Target, the phosphocarrier protein HPr: MTAHETTALVPEGVGLHARPAALFVQKAAGFTSTIRLTCGDRTADGKSILGVLQLGASAGSQVTIQAEGGDAKEAAEQLADFIREIA

Starting binder, a nanobody: EVQLVESGGGVVQPGGSLRLSCAASGFTISSYIMYWYRQAAGIERELIASITIDGETEYVDSVKGRFTISRDNSENTMYLQMNSLRAEDTGLYYCATYPTIYGRDLEVWGQGTLVTVSS

Folding the sequences together gives this model.
Amino acid sequence: MTAHETTALVPEGVGLHARPAALFVQKAAGFTSTIRLTCGDRTADGKSILGVLQLGASAGSQVTIQAEGGDAKEAAEQLADFIREIA
Amino acid sequence: EVQLVESGGGVVQPGGSLRLSCAASGFTISSYIMYWYRQAAGIERELIASITIDGETEYVDSVKGRFTISRDNSENTMYLQMNSLRAEDTGLYYCATYPTIYGRDLEVWGQGTLVTVSS
């Protein structure tokens, strides 16, 4: 079992709201690893659109991505990059 | 070229049922997560249901137990079965998805279909 964790800063002026959240979940669904997101004291399943929306990751927030599975490193790194590049 | 078209909206009494359809062209719906949104007057669109590539479904609490999302891959069409409709369900219903076509990430919405629940 492989685990990987990384942190991403949500860019200023945007947040993990409806459209970015949907795109994030679509990307997350392409990995076999389980994905957990943490923002402050909130956590969510990274493959759940409702979970990601409720996470409340606003501009300037730090989001921790924890992936577990065969593609954990790729998942954590690519999902972190997605968050960093939200426009 | 790439298109979603909703249909099946109408006027129903409280407690009634409707089935909405979302027909896709230009891409294969089974390759992407598909979404239903609704928009009541004066309010932003809200996500109400989703179905994953694997067929797993999620619903917001306000529709859970009353609405069922499904798809027919042979017809390239997604459905929303709405039961036990309430006045609060009145609104414009959209389907949406975010496909990747020839290396481009797209945002695709239908035009919406109107559901009116009134006595």

The site on HPr comprises a helical stretch from Arg19 to Ala29, the loop residues Lys47 and Ser48, and a second helical stretch from Ile49 to Leu53. Numbering is sequential along each chain and follows no antibody scheme. All structures and outcomes here are computed predictions, untested by experiment. Each mutant is made from the reference, the best design so far.

## Mutant 1: Y98E

Problem: After Y98E in CDR3, is the binder predicted to attach better?

Solution: No, it is predicted to attach less well. Binder Tyr98 lies against target Arg19, Ala22 and Leu23 and makes a backbone hydrogen bond to Gln26. The mutant cannot be placed reliably, but a charged glutamate probably replaces the ring's broad packing surface poorly.

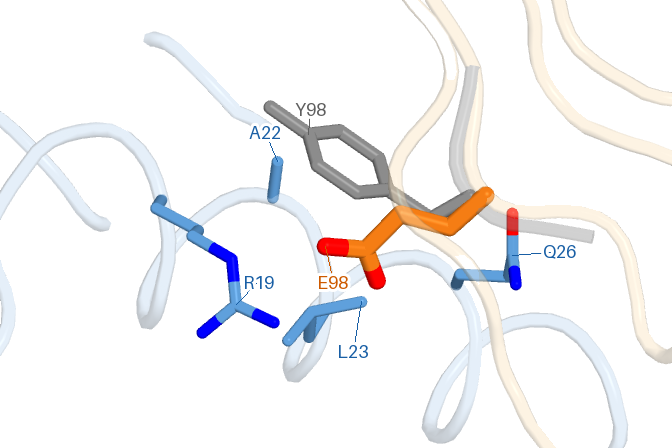
Y98E laid onto the earlier design's pose, with the old side chain gray, the new one orange, and target Arg19, Ala22, Leu23 and Gln26 blue. Dashes in these pictures mark polar contacts in a single prediction; the description keeps to bonds found in a majority of the models.

## Mutant 2: S50K

Problem: Is the target expected to be bound less tightly after S50K in CDR2?

Solution: Yes, less tightly in the model. Binder Ser50 only grazes target Ile49. No dependable pose emerges with lysine, which may be too long and too charged to sit beside that hydrophobic residue.

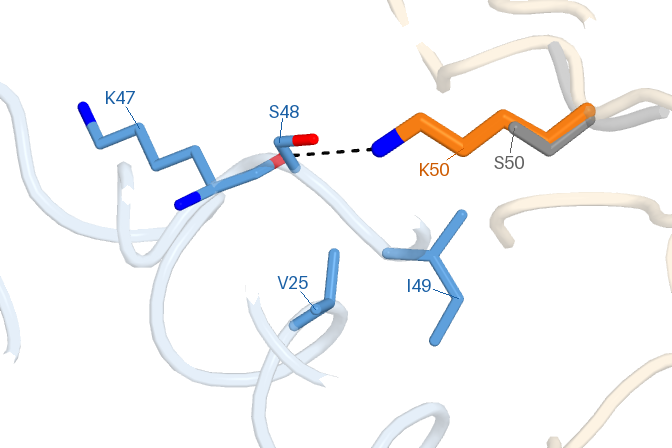
S50K with target Val25, Lys47, Ser48 and Ile49.

## Mutant 3: S50W

Problem: If the binder carried S50W, would its predicted binding get stronger?

Solution: No, it is predicted to weaken instead. Tryptophan could in principle enlarge serine's slight contact with target Ile49, but the mutant's placement is uncertain. Since lysine also loses, limited room is a plausible cause.

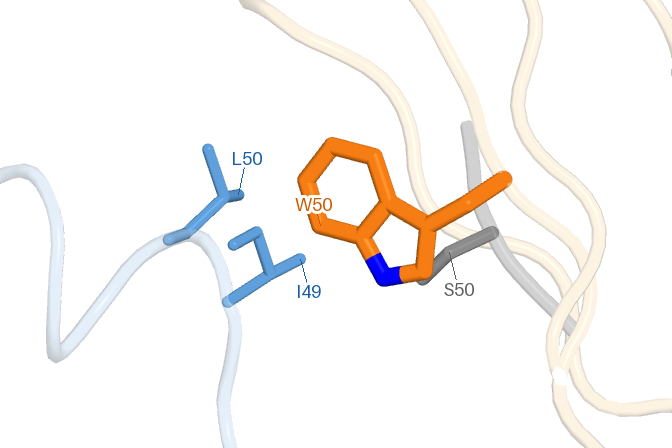
S50W with target Ile49 and Leu50.

## Mutant 4: E58S

Problem: Is the CDR2 mutant E58S predicted to be a poorer binder than the reference?

Solution: Yes, it is modelled as poorer. Binder Glu58 hydrogen-bonds to target Ser48 and the backbone of Ile49, while resting against Ser48 and Leu50. A carboxylate suits the exposed backbone NH groups at the start of a helix. Serine probably cannot reach them, though its pose is unresolved.

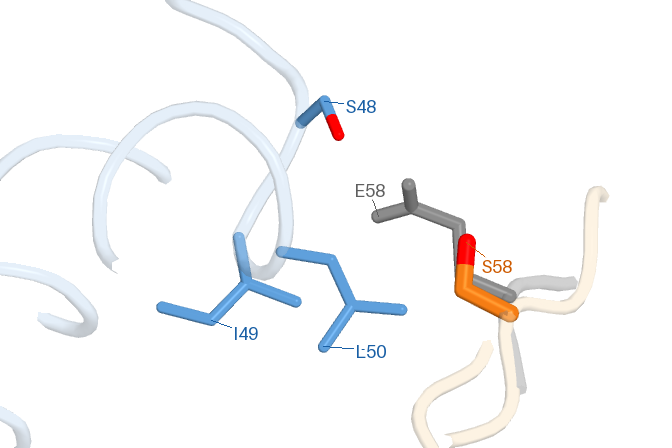
E58S with target Ser48, Ile49 and Leu50.

## Mutant 5: D54G

Problem: Is there any predicted binding penalty from D54G in CDR2?

Solution: None to speak of, and no bonus either, so the reference stays. Binder Asp54 has no lasting target contact to lose. The mutant has no trustworthy pose, which leaves that explanation tentative.

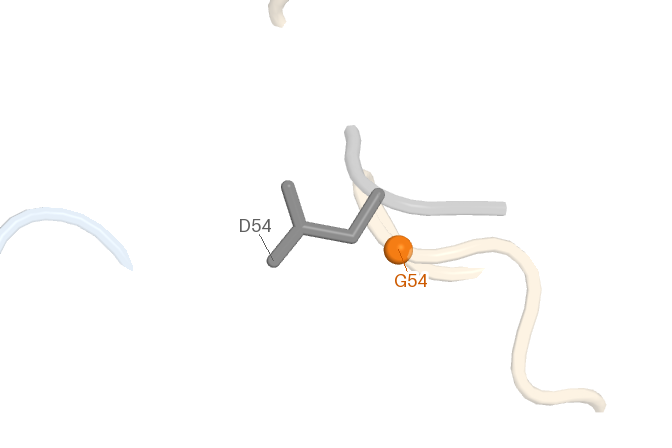
D54G, with no target residue close enough to draw.

## Mutant 6: T52N

Problem: Would T52N in CDR2 strengthen the binder's modelled grip?

Solution: Yes, predicted binding strengthens, and this mutant becomes the reference. Neither threonine nor asparagine touches the target steadily here, but binder Asp105 in CDR3 gains a backbone hydrogen bond to target Arg19. The benefit may be indirect, through a small change in how the binder sits.

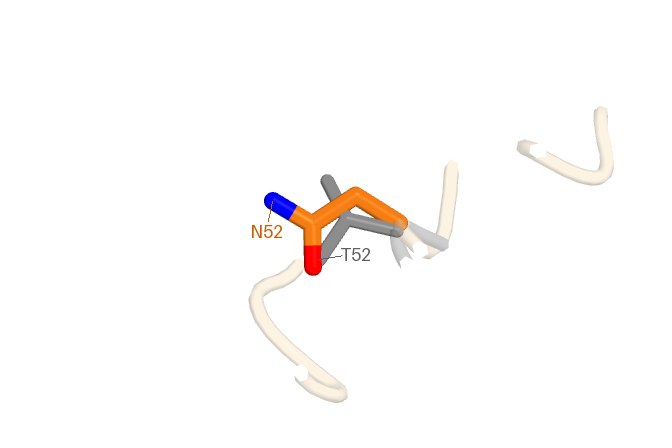
T52N, with no target residue within drawing range.

## Mutant 7: Y98P

Problem: After Y98P, is the binder expected to attach better than before?

Solution: No, its predicted attachment is far worse. In the reference, binder Tyr98 covers target Arg19 and Ala22 and makes a backbone hydrogen bond to Gln26. Proline lacks both the aromatic ring and a backbone NH, and may distort CDR3, although no reliable structure confirms this.

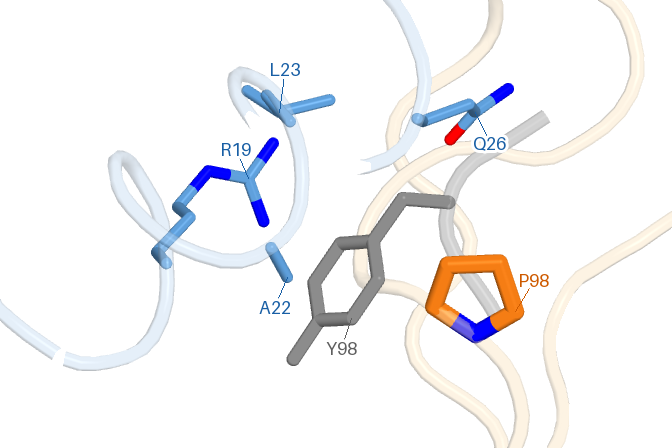
Y98P with target Arg19, Ala22, Leu23 and Gln26.

## Mutant 8: S50G

Problem: Will the target be held less tightly in the model after S50G?

Solution: Yes, the predicted hold is looser, and the pose is uncertain. Glycine removes the side chain that brushes target Ile49, so crowding cannot explain every loss at this position. Serine may be small enough to fit while supporting the local structure better than flexible glycine.

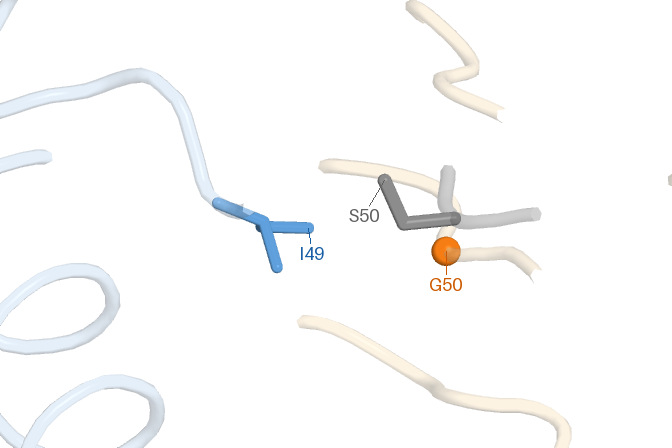
S50G with target Ile49.

## Mutant 9: E56S

Problem: If the binder carried E56S in CDR2, would its computed binding get stronger?

Solution: Yes, it is predicted to get far stronger, and E56S joins T52N in the reference. Neither residue at position 56 keeps a target contact. Elsewhere, binder Asn52 gains a hydrogen bond to the backbone of target Lys47, and binder Ser31 gains a backbone hydrogen bond to target Gln26. Removing a long, charged side chain may let the loops settle closer.

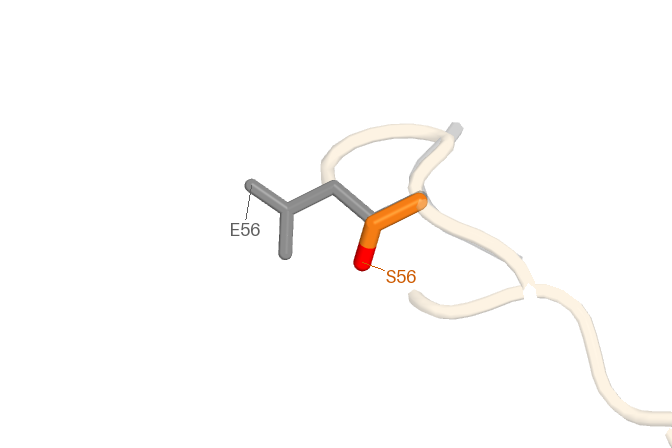
E56S, with no target residue near enough to show.

## Mutant 10: D105I

Problem: Is the CDR3 mutant D105I expected to be a poorer binder than the reference?

Solution: Yes, far poorer by prediction. Binder Asp105 rests on target Leu23, and so does isoleucine, so the contacts do not explain the loss. Aspartate may help shape the loop or complement the positive charge of target Arg19.

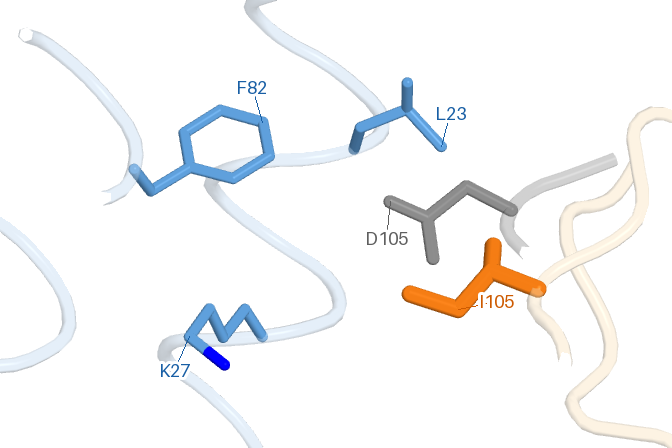
D105I with target Leu23, Lys27 and Phe82.

## Mutant 11: I33H

Problem: Does I33H in CDR1 carry any predicted binding penalty?

Solution: Yes, a large one. Histidine keeps binder Ile33's packing against target Val25 and Gln26 but loses its backbone hydrogen bond to Gln26. Binder Ser31 and Tyr32 also let go of Gln26, and binder Asn52 loses its bond to target Lys47. New contacts from binder framework Leu47 to target Leu50 and Leu53 do not compensate. The polar ring seems to shift the whole binder.

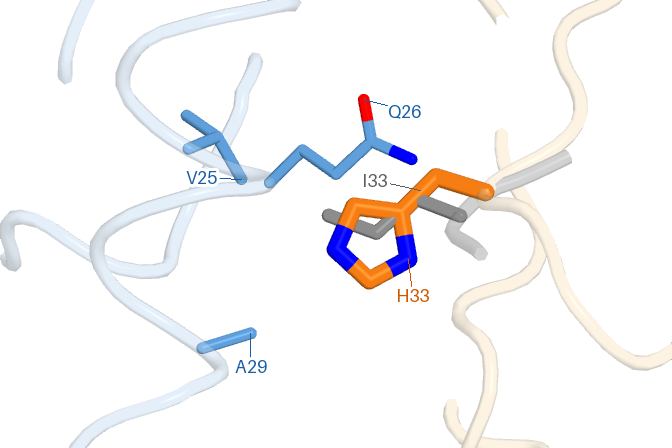
I33H with target Val25, Gln26 and Ala29.

## Mutant 12: E58I

Problem: Would E58I strengthen the predicted grip on the target?

Solution: No, the modelled grip weakens greatly, and no clear pose emerges. Isoleucine might pack against target Leu50, but its side chain cannot reproduce glutamate's hydrogen bonds to target Ser48 and Ile49. Hydrophobic surface alone appears insufficient here.

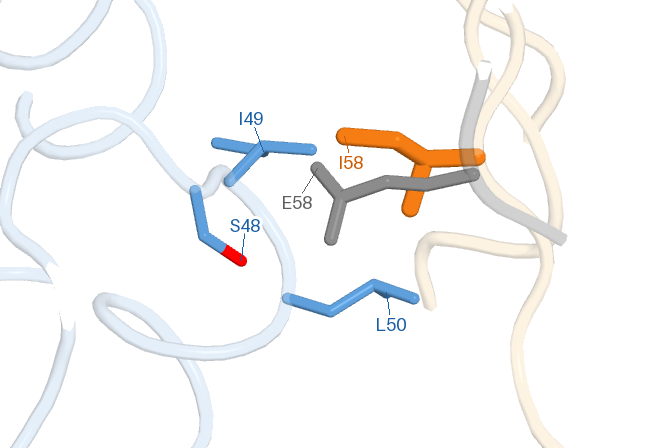
E58I with target Ser48, Ile49 and Leu50.

## Mutant 13: Y32W

Problem: After Y32W in CDR1, does the binder attach better in the model?

Solution: No, it is predicted to attach less well. Both rings lie against target Gln26, and binder Leu47 adds a contact with target Leu50. The contacts leave this loss unexplained, and show that touching more of the target need not help.

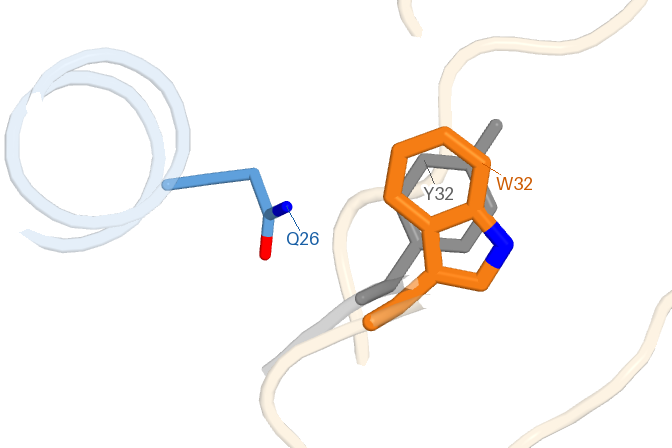
Y32W with target Gln26.

## Mutant 14: L106I

Problem: Is the target predicted to be bound less tightly after L106I in CDR3?

Solution: No, about equally tightly in the model, so the reference keeps Leu106. Neither side chain contacts the target steadily, and their similar size and hydrophobicity probably leave the loop undisturbed.

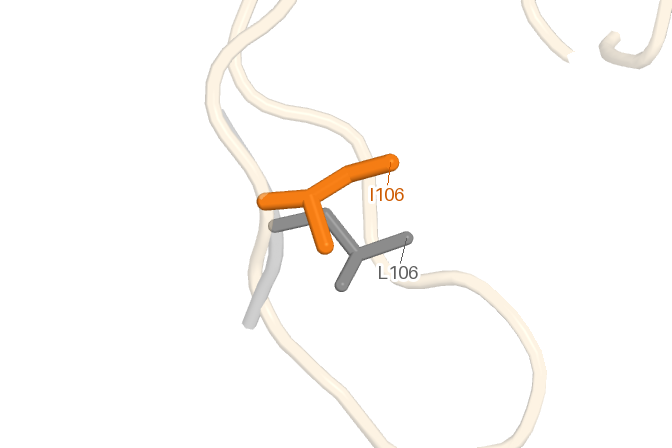
L106I, with no target residue close enough to draw.

## Mutant 15: I29F

Problem: If the binder carried I29F in CDR1, would its modelled binding get stronger?

Solution: Yes, stronger binding is predicted, and I29F is carried into the reference. Neither isoleucine nor phenylalanine holds a target contact, so the interface offers no direct explanation. The larger ring may pack within the nanobody and steady CDR1.

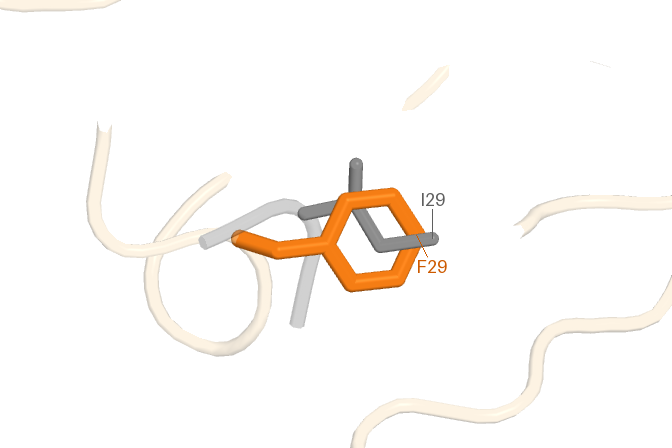
I29F, with no target residue within drawing range.

## Mutant 16: L106P

Problem: Is the L106P mutant computed to be a poorer binder than the reference?

Solution: Yes, it is predicted to be poorer. Binder Leu106 now brushes target Leu23, whereas proline brushes Arg19. Binder Glu107 loses its packing and salt bridge with target Arg19, and binder Tyr98 loses contact with target Leu23. Since isoleucine is tolerated, proline's backbone constraint probably displaces these neighbours.

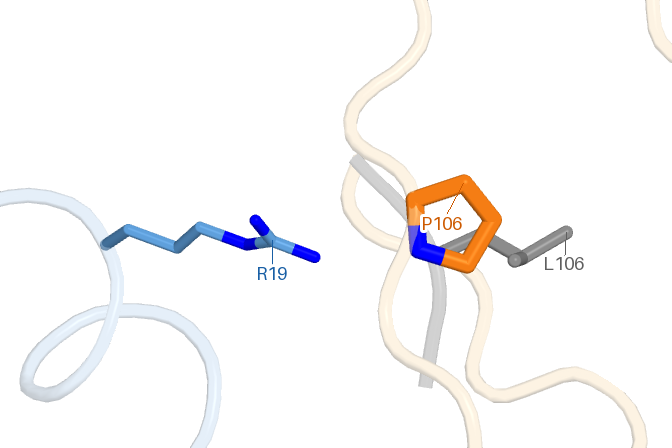
L106P with target Arg19.

## Mutant 17: E58Y

Problem: Is any binding penalty expected from E58Y?

Solution: Yes, a large penalty is predicted, and the mutant's placement is unreliable. Tyrosine can form hydrogen bonds, but its bulky, neutral side chain probably cannot mimic the carboxylate at target Ser48 and Ile49. Together with serine and isoleucine, it suggests a need for glutamate's reach and charge.

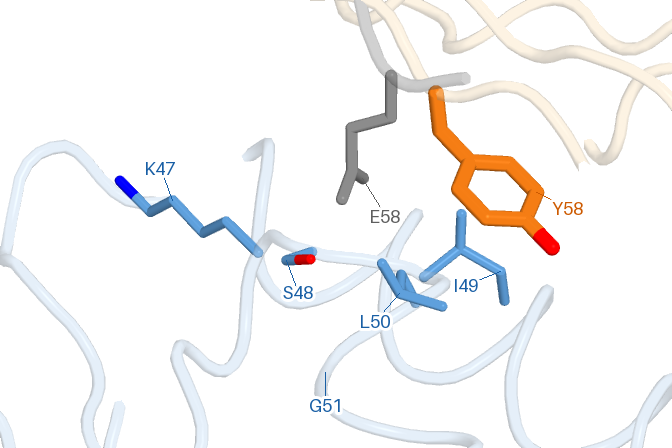
E58Y with target Lys47, Ser48, Ile49, Leu50 and Gly51.

## Mutant 18: Y98R

Problem: Would Y98R strengthen the binder's computed grip?

Solution: No, the predicted grip is far weaker. Arginine keeps tyrosine's contacts with target Ala22 and Leu23 but not with Arg19. That target residue also loses its backbone hydrogen bond with binder Asp105 and its packing with binder Glu107. Charge repulsion may contribute, but glutamate and proline lose too, pointing to the missing ring as the shared cause.

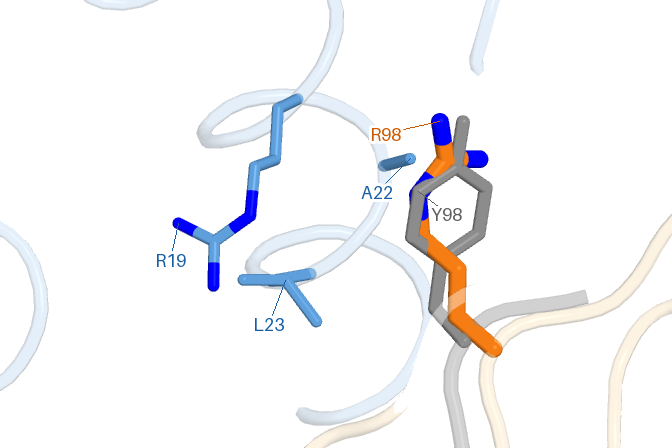
Y98R with target Arg19, Ala22 and Leu23.

## Mutant 19: S31T

Problem: After S31T in CDR1, is the binder predicted to attach better?

Solution: No, predicted attachment is about as before, and Ser31 stays. Both residues hydrogen-bond to target Gln26 through their backbone, which probably explains why an extra methyl group matters little.

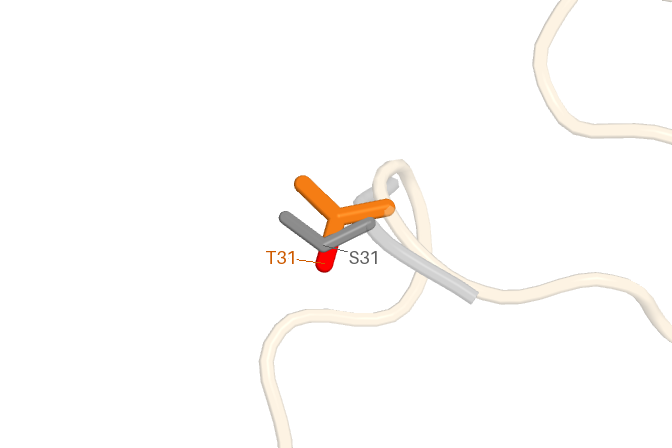
S31T, with no target residue near enough to show.

## The final design and what HPr favors

The best design carries I29F, T52N and E56S. It is predicted to bind far better than the start, with a confidently modelled interface.

Final sequence: EVQLVESGGGVVQPGGSLRLSCAASGFTFSSYIMYWYRQAAGIERELIASINIDGSTEYVDSVKGRFTISRDNSENTMYLQMNSLRAEDTGLYYCATYPTIYGRDLEVWGQGTLVTVSS

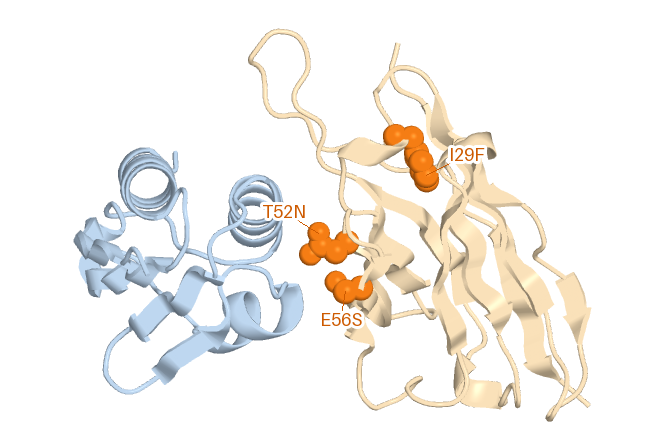
The final complex, with the target pale blue, the binder pale orange, and side chains that differ from the start as orange spheres.

Along HPr's Arg19 to Ala29 helix, the predictions favor a binder with aromatic Tyr98 over target Arg19, Ala22 and Leu23, supported by acidic Asp105 and Glu107 around Arg19. Further along, they favor the binder's hydrophobic Ile33 against target Val25 and Gln26, with binder Tyr32 and the backbones of Ser31 and Ile33 engaging Gln26, and binder Ile53 against target Ala29.

At the other helix, they favor binder Glu58 hydrogen-bonding to target Ser48 and Ile49, a small serine at binder position 50, and binder Asn52 reaching the backbone of target Lys47. Binder Tyr35 and Leu47 cover target Ile49, though no mutant tests them. Away from direct contact, serine is favored over glutamate at binder position 56, and phenylalanine over isoleucine at 29.

The predictions argue against replacing the binder's Glu58, Tyr98 or Ser50, and against histidine at 33, tryptophan at 32, isoleucine at 105 or proline at 106.